A histidine on a loop of the target, a BMC domain-containing protein, meets both helices of a 67-residue minibinder. Around it lie a second histidine, several leucines and a scattering of charged side chains.

Target sequence: MSDPLPLPGPALALLELDSIARGYVVADAVVKRAPVTLAMAEAVTPGKYLLLFSGGVAEVQESFQEGLEVAGRTLLDKLLLPMAADGLVAGLQGRFPGTFGESVGIVETHTVAAALLCADTALKRAEVVLERLQLARGIGGKGVFVLAGELHMVEAALEGAAAAVEPHLLLTTEIIQRPSPELRGRVL

Starting binder: MSEAERLRREENERLDRLDEFRAGNYRAEIAYLETFGGGEDAERLRRLQRELRRFMRLAEARRARAR

The two are predicted to dock like this:
Amino acid sequence: MSDPLPLPGPALALLELDSIARGYVVADAVVKRAPVTLAMAEAVTPGKYLLLFSGGVAEVQESFQEGLEVAGRTLLDKLLLPMAADGLVAGLQGRFPGTFGESVGIVETHTVAAALLCADTALKRAEVVLERLQLARGIGGKGVFVLAGELHMVEAALEGAAAAVEPHLLLTTEIIQRPSPELRGRVL
Amino acid sequence: MSEAERLRREENERLDRLDEFRAGNYRAEIAYLETFGGGEDAERLRRLQRELRRFMRLAEARRARAR
């Protein structure tokens, strides 16, 4: 495993832009506005720029607001979590429990911001764990994540996630009860 | 206009730009398959067309609620 992303908490913010050049300007403005830590600052397909940063609540809020103003019309989507779920932070760092529950829920979104919001909401709504998190790369700039838990917990988590975003930003959700052992090593 | 109205307008304009960005991605993929795809791509093409129609209906419903 490569080095984990630096995600000091408790706050987490994402700006998702349709301009890479403006993305550099926004990243500079964000770090100059307040002491925040950049975890991701990179171009992704299709022609998006992702800026993920974390730190104390006040500092992240200040830098987030500055980033919104500097991004202007290049802003596609955004996220501000004053207290990101521990499971989400762990997942962003590549750490997953590896414990498969009775059922899994799979969520696919049109934006990275929507995926993170859906995942955070789901983890806070019900007793589930995050087992997969894929952001943008290799999936056309979308987001995908997998939750595991008891069936009714997975259902409650997905209901919460779906309510958290505009309906058209949620591409699909799926539930698999008692996923086969073969699936575990290949998709989970 | 009030601050609340200004913020709502700005958010709706952002969502409109996001919707056009995603629709553009769908249209580009559909156009590629229509131009270069064969019979083996027919199911994928139909799926993408259905997904785009659903996306546009939901996006329009959002815009209608915002008006």

All structures and effects described here come from computation, with no experiment behind them. Each mutant is built on the best design so far, the incumbent, and compared with it.

## Mutant 1

Q: What does E11W do in the binder's first helix?

A: Predicted affinity falls sharply. Glu11 forms a salt bridge with target Lys78, whereas the tryptophan mutant cannot be placed reliably on the target, so the cause stays open.

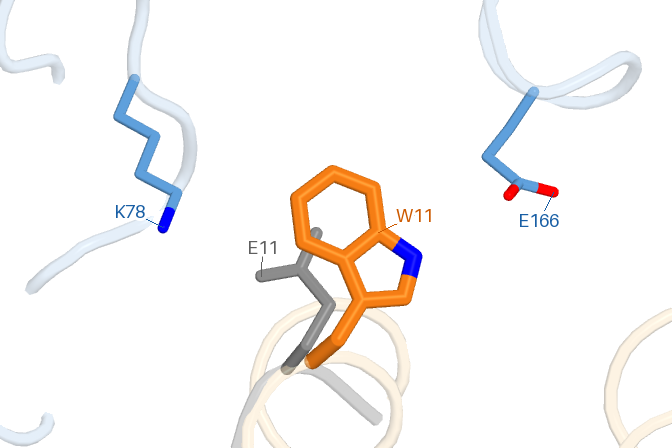
E11W near target Lys78 and Glu166, with the old side chain gray, the new one orange and target residues blue. Dashes in these pictures mark polar contacts in a single prediction; the text goes by what most predictions agree on, which may be fewer bonds.

## Mutant 2

Q: How does F21W+Y26K fare, both edits in the first helix?

A: It underperforms badly in silico. Phe21 rests against target Asp18, Pro46, Lys48 and Leu76, and Tyr26 against target His110. The mutant has no dependable modelled position, and either edit could be responsible.

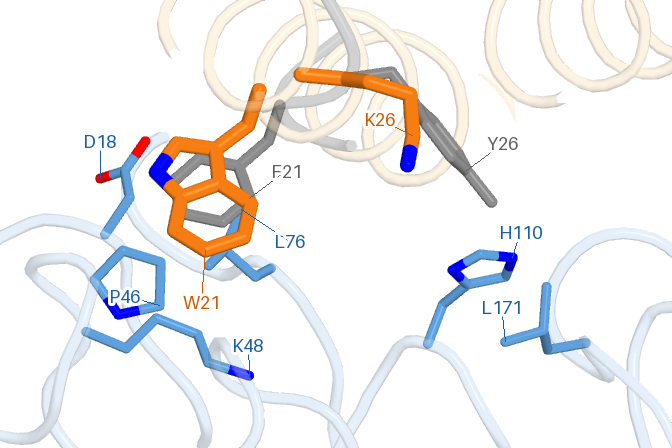
F21W+Y26K with target Asp18, Pro46, Lys48, Leu76 and His110.

## Mutant 3

Q: What follows from the charge reversal E11R?

A: Predicted affinity decreases. A positive side chain replaces the acidic partner of target Lys78. Repulsion is plausible, but the complex is too uncertain to show it.

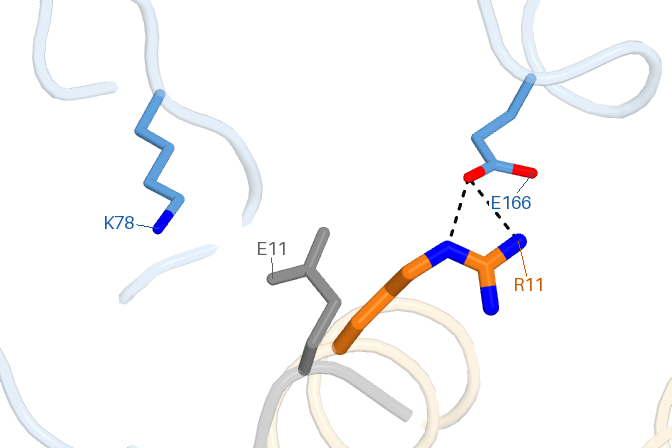
E11R beside target Lys78 and Glu166.

## Mutant 4

Q: What about L18Y+F21N, midway along the first helix?

A: The predicted effect is strongly negative. Leu18 nestles among target Leu76, Asp77, Thr111 and Leu169, sharing Leu76 with binder Phe21. No reliable complex emerges, perhaps because two hydrophobic contacts change shape and polarity at once.

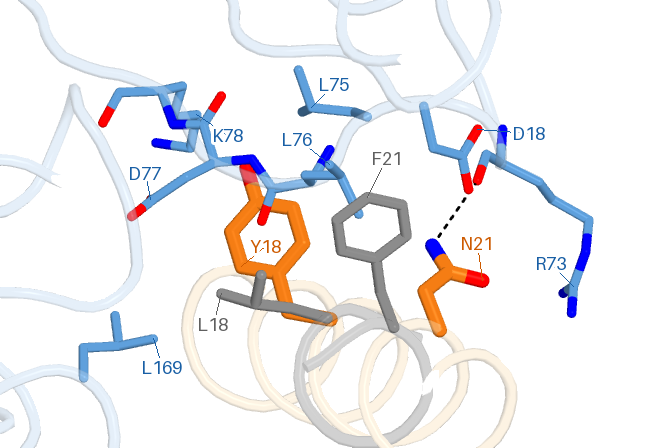
L18Y+F21N with target Asp18, Leu76, Asp77 and Leu169.

## Mutant 5

Q: How does R17E, in the first helix, compare?

A: Predicted affinity falls steeply. Despite their like charges, Arg17 lies against target Arg73 and hydrogen-bonds to its backbone. Glutamate looks complementary, yet leaves the binder's placement uncertain. Its side chain cannot donate that bond, which may matter more than charge.

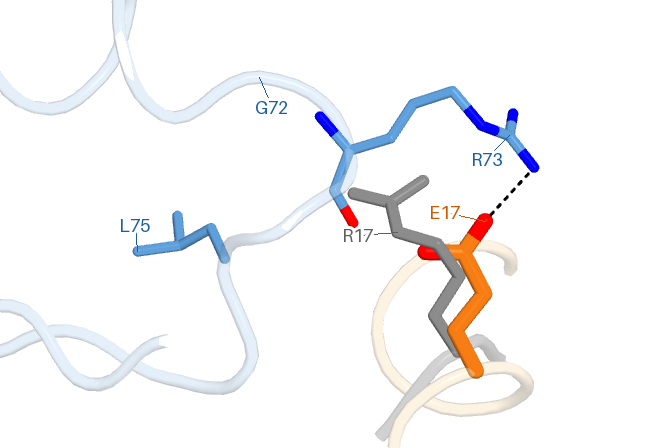
R17E near target Gly72, Arg73 and Leu75.

## Mutant 6

Q: What happens with L18V?

A: The mutant underperforms in silico, and its contacts cannot be assigned with confidence. Valine is still hydrophobic, but it is shorter and less suited to helices, so it may fail to span target Leu76 and Leu169.

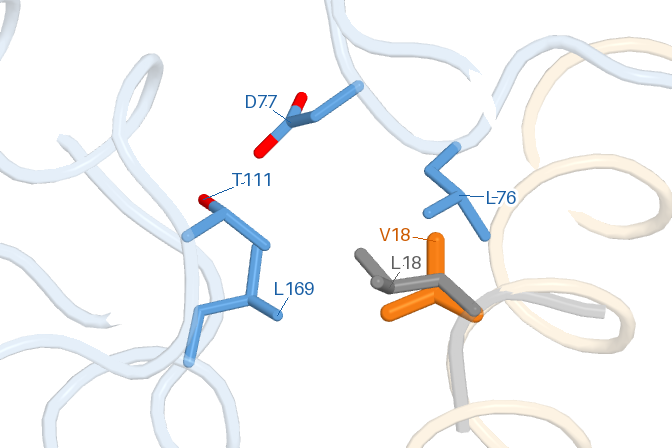
L18V among target Leu76, Asp77, Thr111 and Leu169.

## Mutant 7

Q: R22E+A61E puts a glutamate in each helix. What results?

A: Predicted affinity rises sharply, and this becomes the incumbent. Like Arg22, Glu22 touches and hydrogen-bonds to target His110, but it adds a salt bridge to target Lys48. Binder Ala59 also gains contact with target His168. Position 61 has no lasting contact before or after, making R22E the likelier cause, though it is not tested alone.

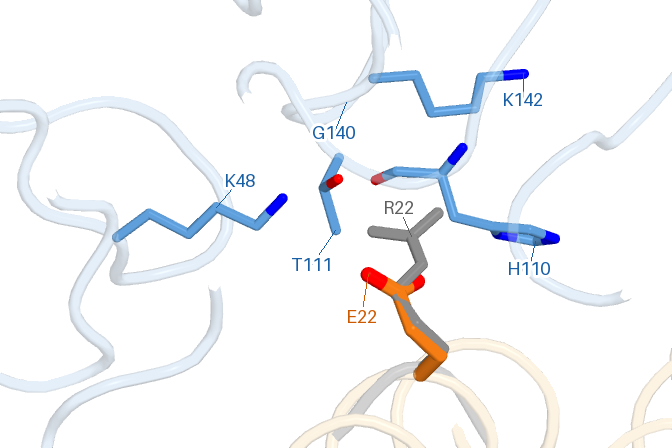
R22E with target Lys48, His110 and Thr111.

## Mutant 8

Q: How does E22Q+R62D, again spanning both helices, fare?

A: The predicted effect is negative. Gln22 still touches target His110 but loses the hydrogen bond and the Lys48 bridge. Arg62 leans on target Glu166 and His168; Asp62 gains hydrogen bonds to His168 but brings negative charge near Glu166, whose bridge to binder Arg65 disappears. Either edit could account for the loss.

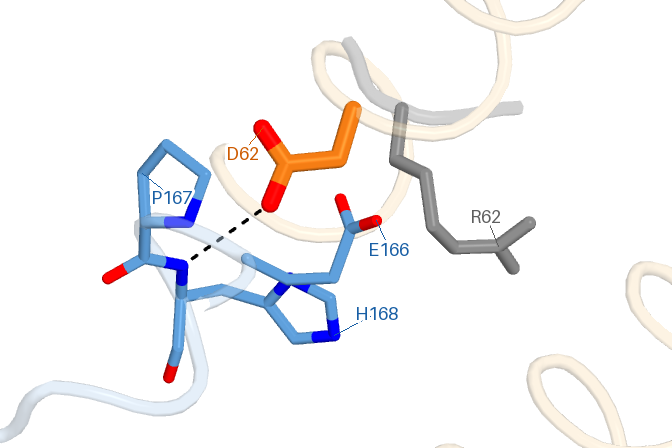
R62D beside target Glu166, Pro167 and His168.

## Mutant 9

Q: What does L58S do in the second helix?

A: Predicted affinity falls. Serine touches target His168 as leucine does, but binder Ala59 loses its contact there. The small polar side chain probably covers the ring less well.

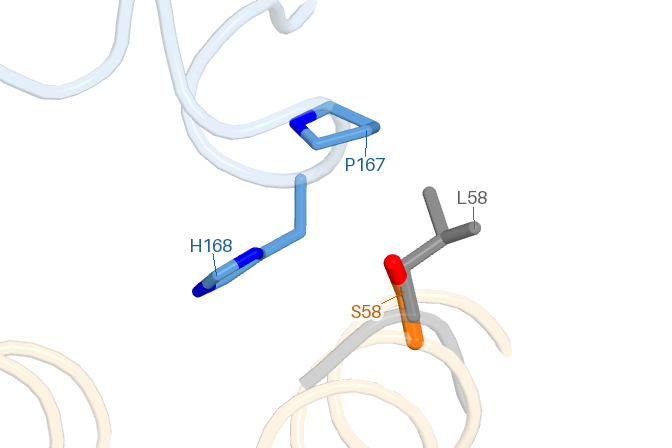
L58S near target Pro167 and His168.

## Mutant 10

Q: What is the effect of E11D+E51Y?

A: Predicted affinity holds about level, and the incumbent stays. Asp11 keeps the bridge to target Lys78. In the second helix, Tyr51 rests on target Leu171, which Glu51 only grazes, without evident net benefit.

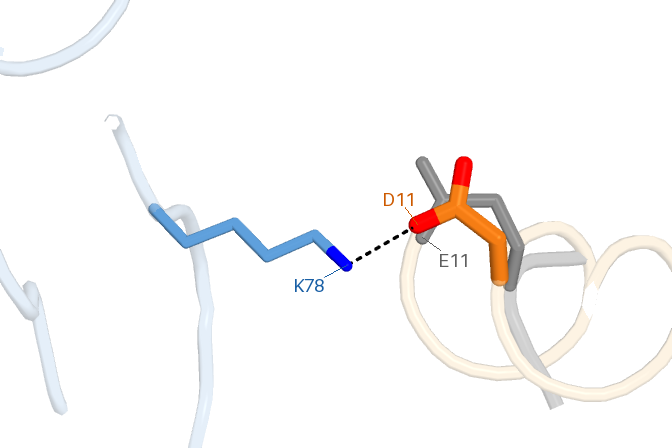
E11D beside target Lys78.

## Mutant 11

Q: R17M+D19A removes two charges from the first helix. What follows?

A: Predicted affinity decreases greatly. Met17 lies against target Arg73 and Thr74 without arginine's backbone hydrogen bond, and Ala19 gives up aspartate's bond and contact with target His168. These losses seem to outweigh new contacts from binder Arg54 and Leu58 to target Leu170 and Pro167, respectively.

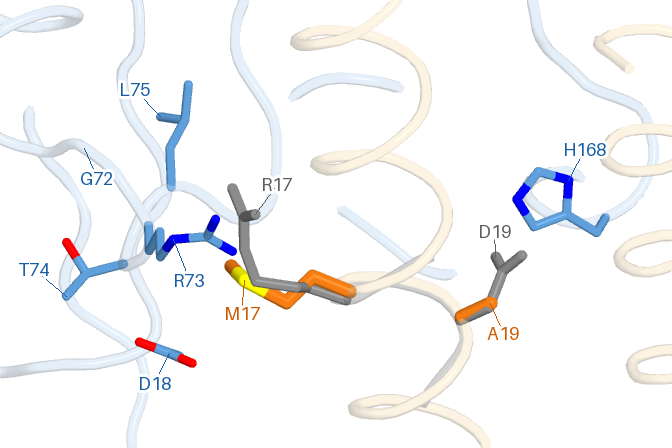
R17M+D19A with target Arg73, Thr74 and His168.

## Mutant 12

Q: How does D19E+E22Q compare?

A: It outperforms the incumbent in silico and replaces it. Glu19 keeps the hydrogen bond to target His168, while Gln22 keeps the one to His110 but loses the Lys48 bridge. Binder Arg14 and Leu58 gain contacts as Leu18 and Ala59 lose some. Glutamate's longer reach may let the helices settle differently, but the contacts give no clear explanation.

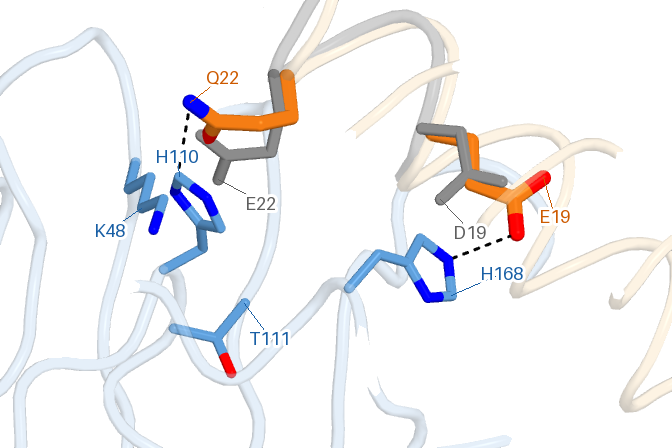
D19E+E22Q with target Lys48, His110 and His168.

## Mutant 13

Q: What happens with Q22Y?

A: Predicted affinity increases, and the edit is carried forward. Glutamine engages only target His110, whereas tyrosine hydrogen-bonds to Lys48 and the His110 backbone and lies against His110 and Thr111. A ring tipped with a hydroxyl seems to suit this spot by combining packing with polar bonding. Binder Leu18 meanwhile trades target Thr111 for Asp77.

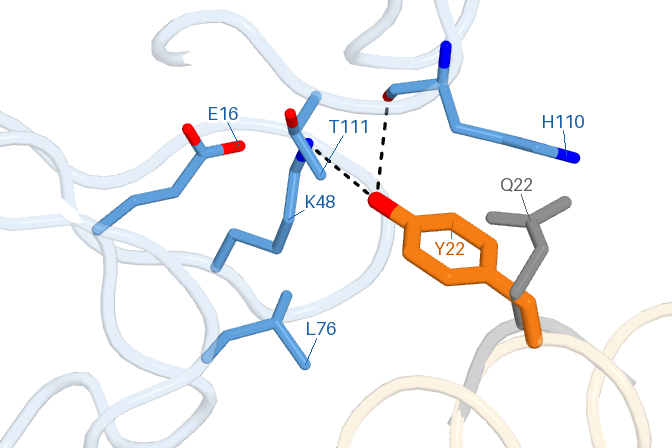
Q22Y among target Lys48, His110 and Thr111.

## Mutant 14

Q: What does E11Y bring?

A: The predicted effect is roughly neutral, so Glu11 stays. Tyrosine exchanges the bridge to target Lys78 for a hydrogen bond to target Glu166, suggesting that the bridge is replaceable in this design.

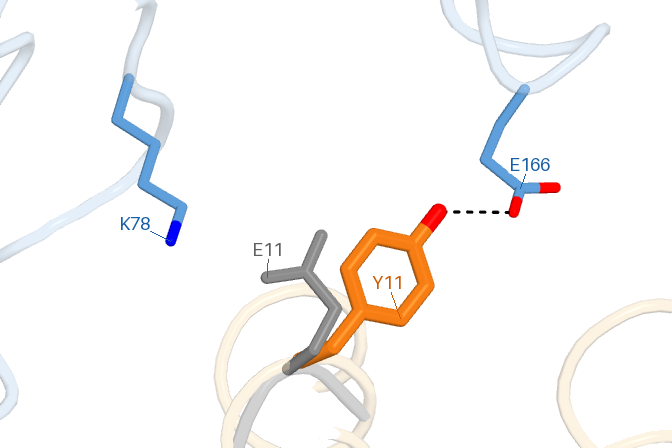
E11Y near target Lys78 and Glu166.

## Mutant 15

Q: E19D+F55L shrinks a side chain in each helix. How does it fare?

A: It underperforms by a wide margin in silico. Asp19 retains the bond to target His168. Phe55 touches both target histidines, but Leu55 reaches only His168, and binder Arg62 loses contact with target Glu166. The missing ring is a plausible cause, though the shorter acid may contribute.

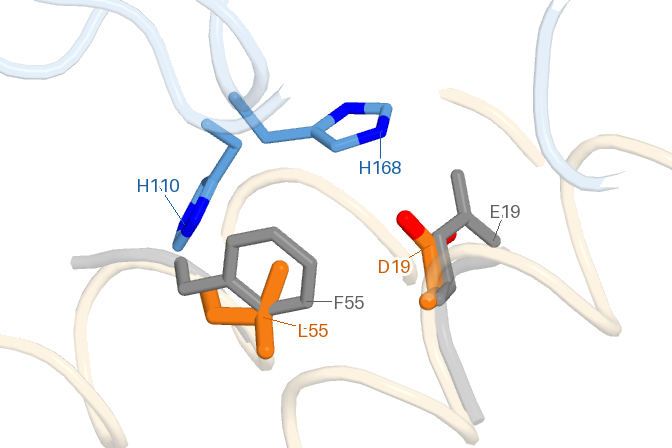
E19D+F55L with target His110 and His168.

## Mutant 16

Q: What comes of R14Y+Y26S, in the first helix?

A: Predicted affinity falls a long way. Arg14 bridges to target Asp77, bonds to the Leu76 backbone and lies along Leu75, Leu76 and Lys78; binder Tyr26 touches and hydrogen-bonds to target His110. With both replaced, no trustworthy arrangement emerges, and their effects cannot be separated.

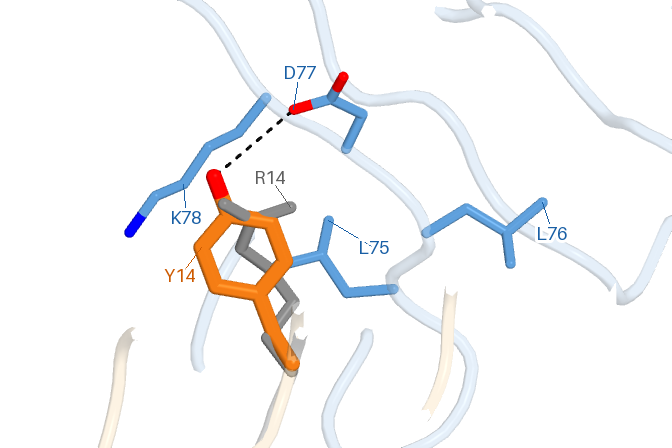
R14Y beside target Leu75, Leu76, Asp77 and Lys78.

## Mutant 17

Q: What about E11V+Y22H?

A: The predicted effect is large and negative. Val11 loses the bridge to target Lys78 and finds no stable substitute. His22 keeps tyrosine's contacts with target His110 but misses Lys48 and Thr111, presumably because it is shorter. Both losses may count.

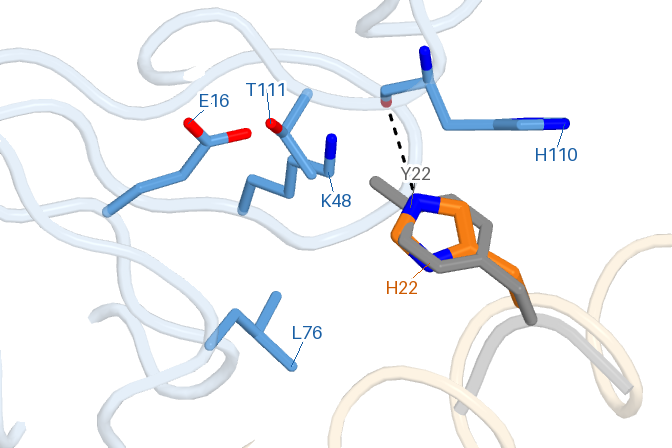
Y22H with target Lys48, His110 and Thr111.

## Mutant 18

Q: How does F21L compare?

A: Predicted affinity decreases sharply. Leucine keeps phenylalanine's contact with target Leu76 but loses Asp18, Pro46 and Lys48. This single edit suggests that hydrophobicity alone is insufficient and that the ring's breadth matters.

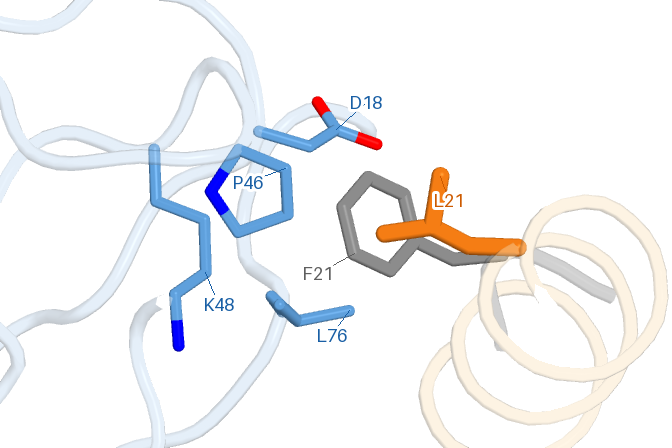
F21L among target Asp18, Pro46, Lys48 and Leu76.

## The resulting design

The best design is mutant 13, which carries D19E+R22Y+A61E relative to the start. It far outperforms the start in silico, and its interface is predicted with confidence.

Final sequence: MSEAERLRREENERLDRLEEFYAGNYRAEIAYLETFGGGEDAERLRRLQRELRRFMRLAEERRARAR

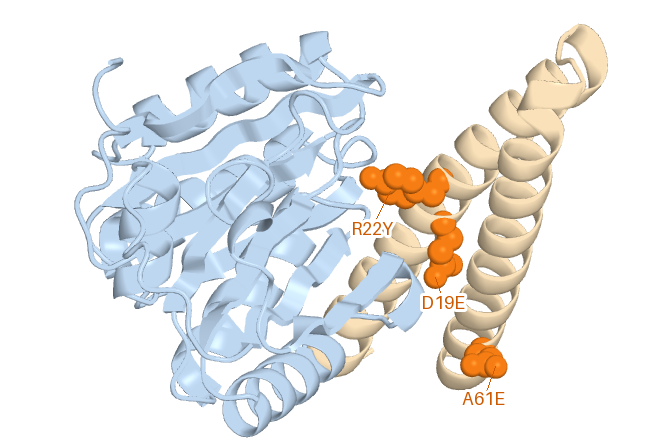
The whole final complex, with the target pale blue, the binder pale orange and side chains that differ from the start as orange spheres.

The predictions favor a first helix with leucine at 18 and phenylalanine at 21, both covering target Leu76. At 22 they favor tyrosine, which links target Lys48, His110 and Thr111. They also favor arginine at 17 for its bond to the target backbone, and an acid or tyrosine at 11.

Combined edits lend more tentative support to binder Arg14 against target Asp77, Glu19 against His168, Tyr26 against His110 and Phe55 across both histidines. The second helix also appears best served by leucine at 58 over target His168 and arginines at 62 and 65 near target Glu166.

The predictions disfavor smaller side chains at binder positions 18, 21 and 58, tryptophan or arginine at 11, and glutamate at 17, where matching a nearby charge means giving up a hydrogen-bond donor.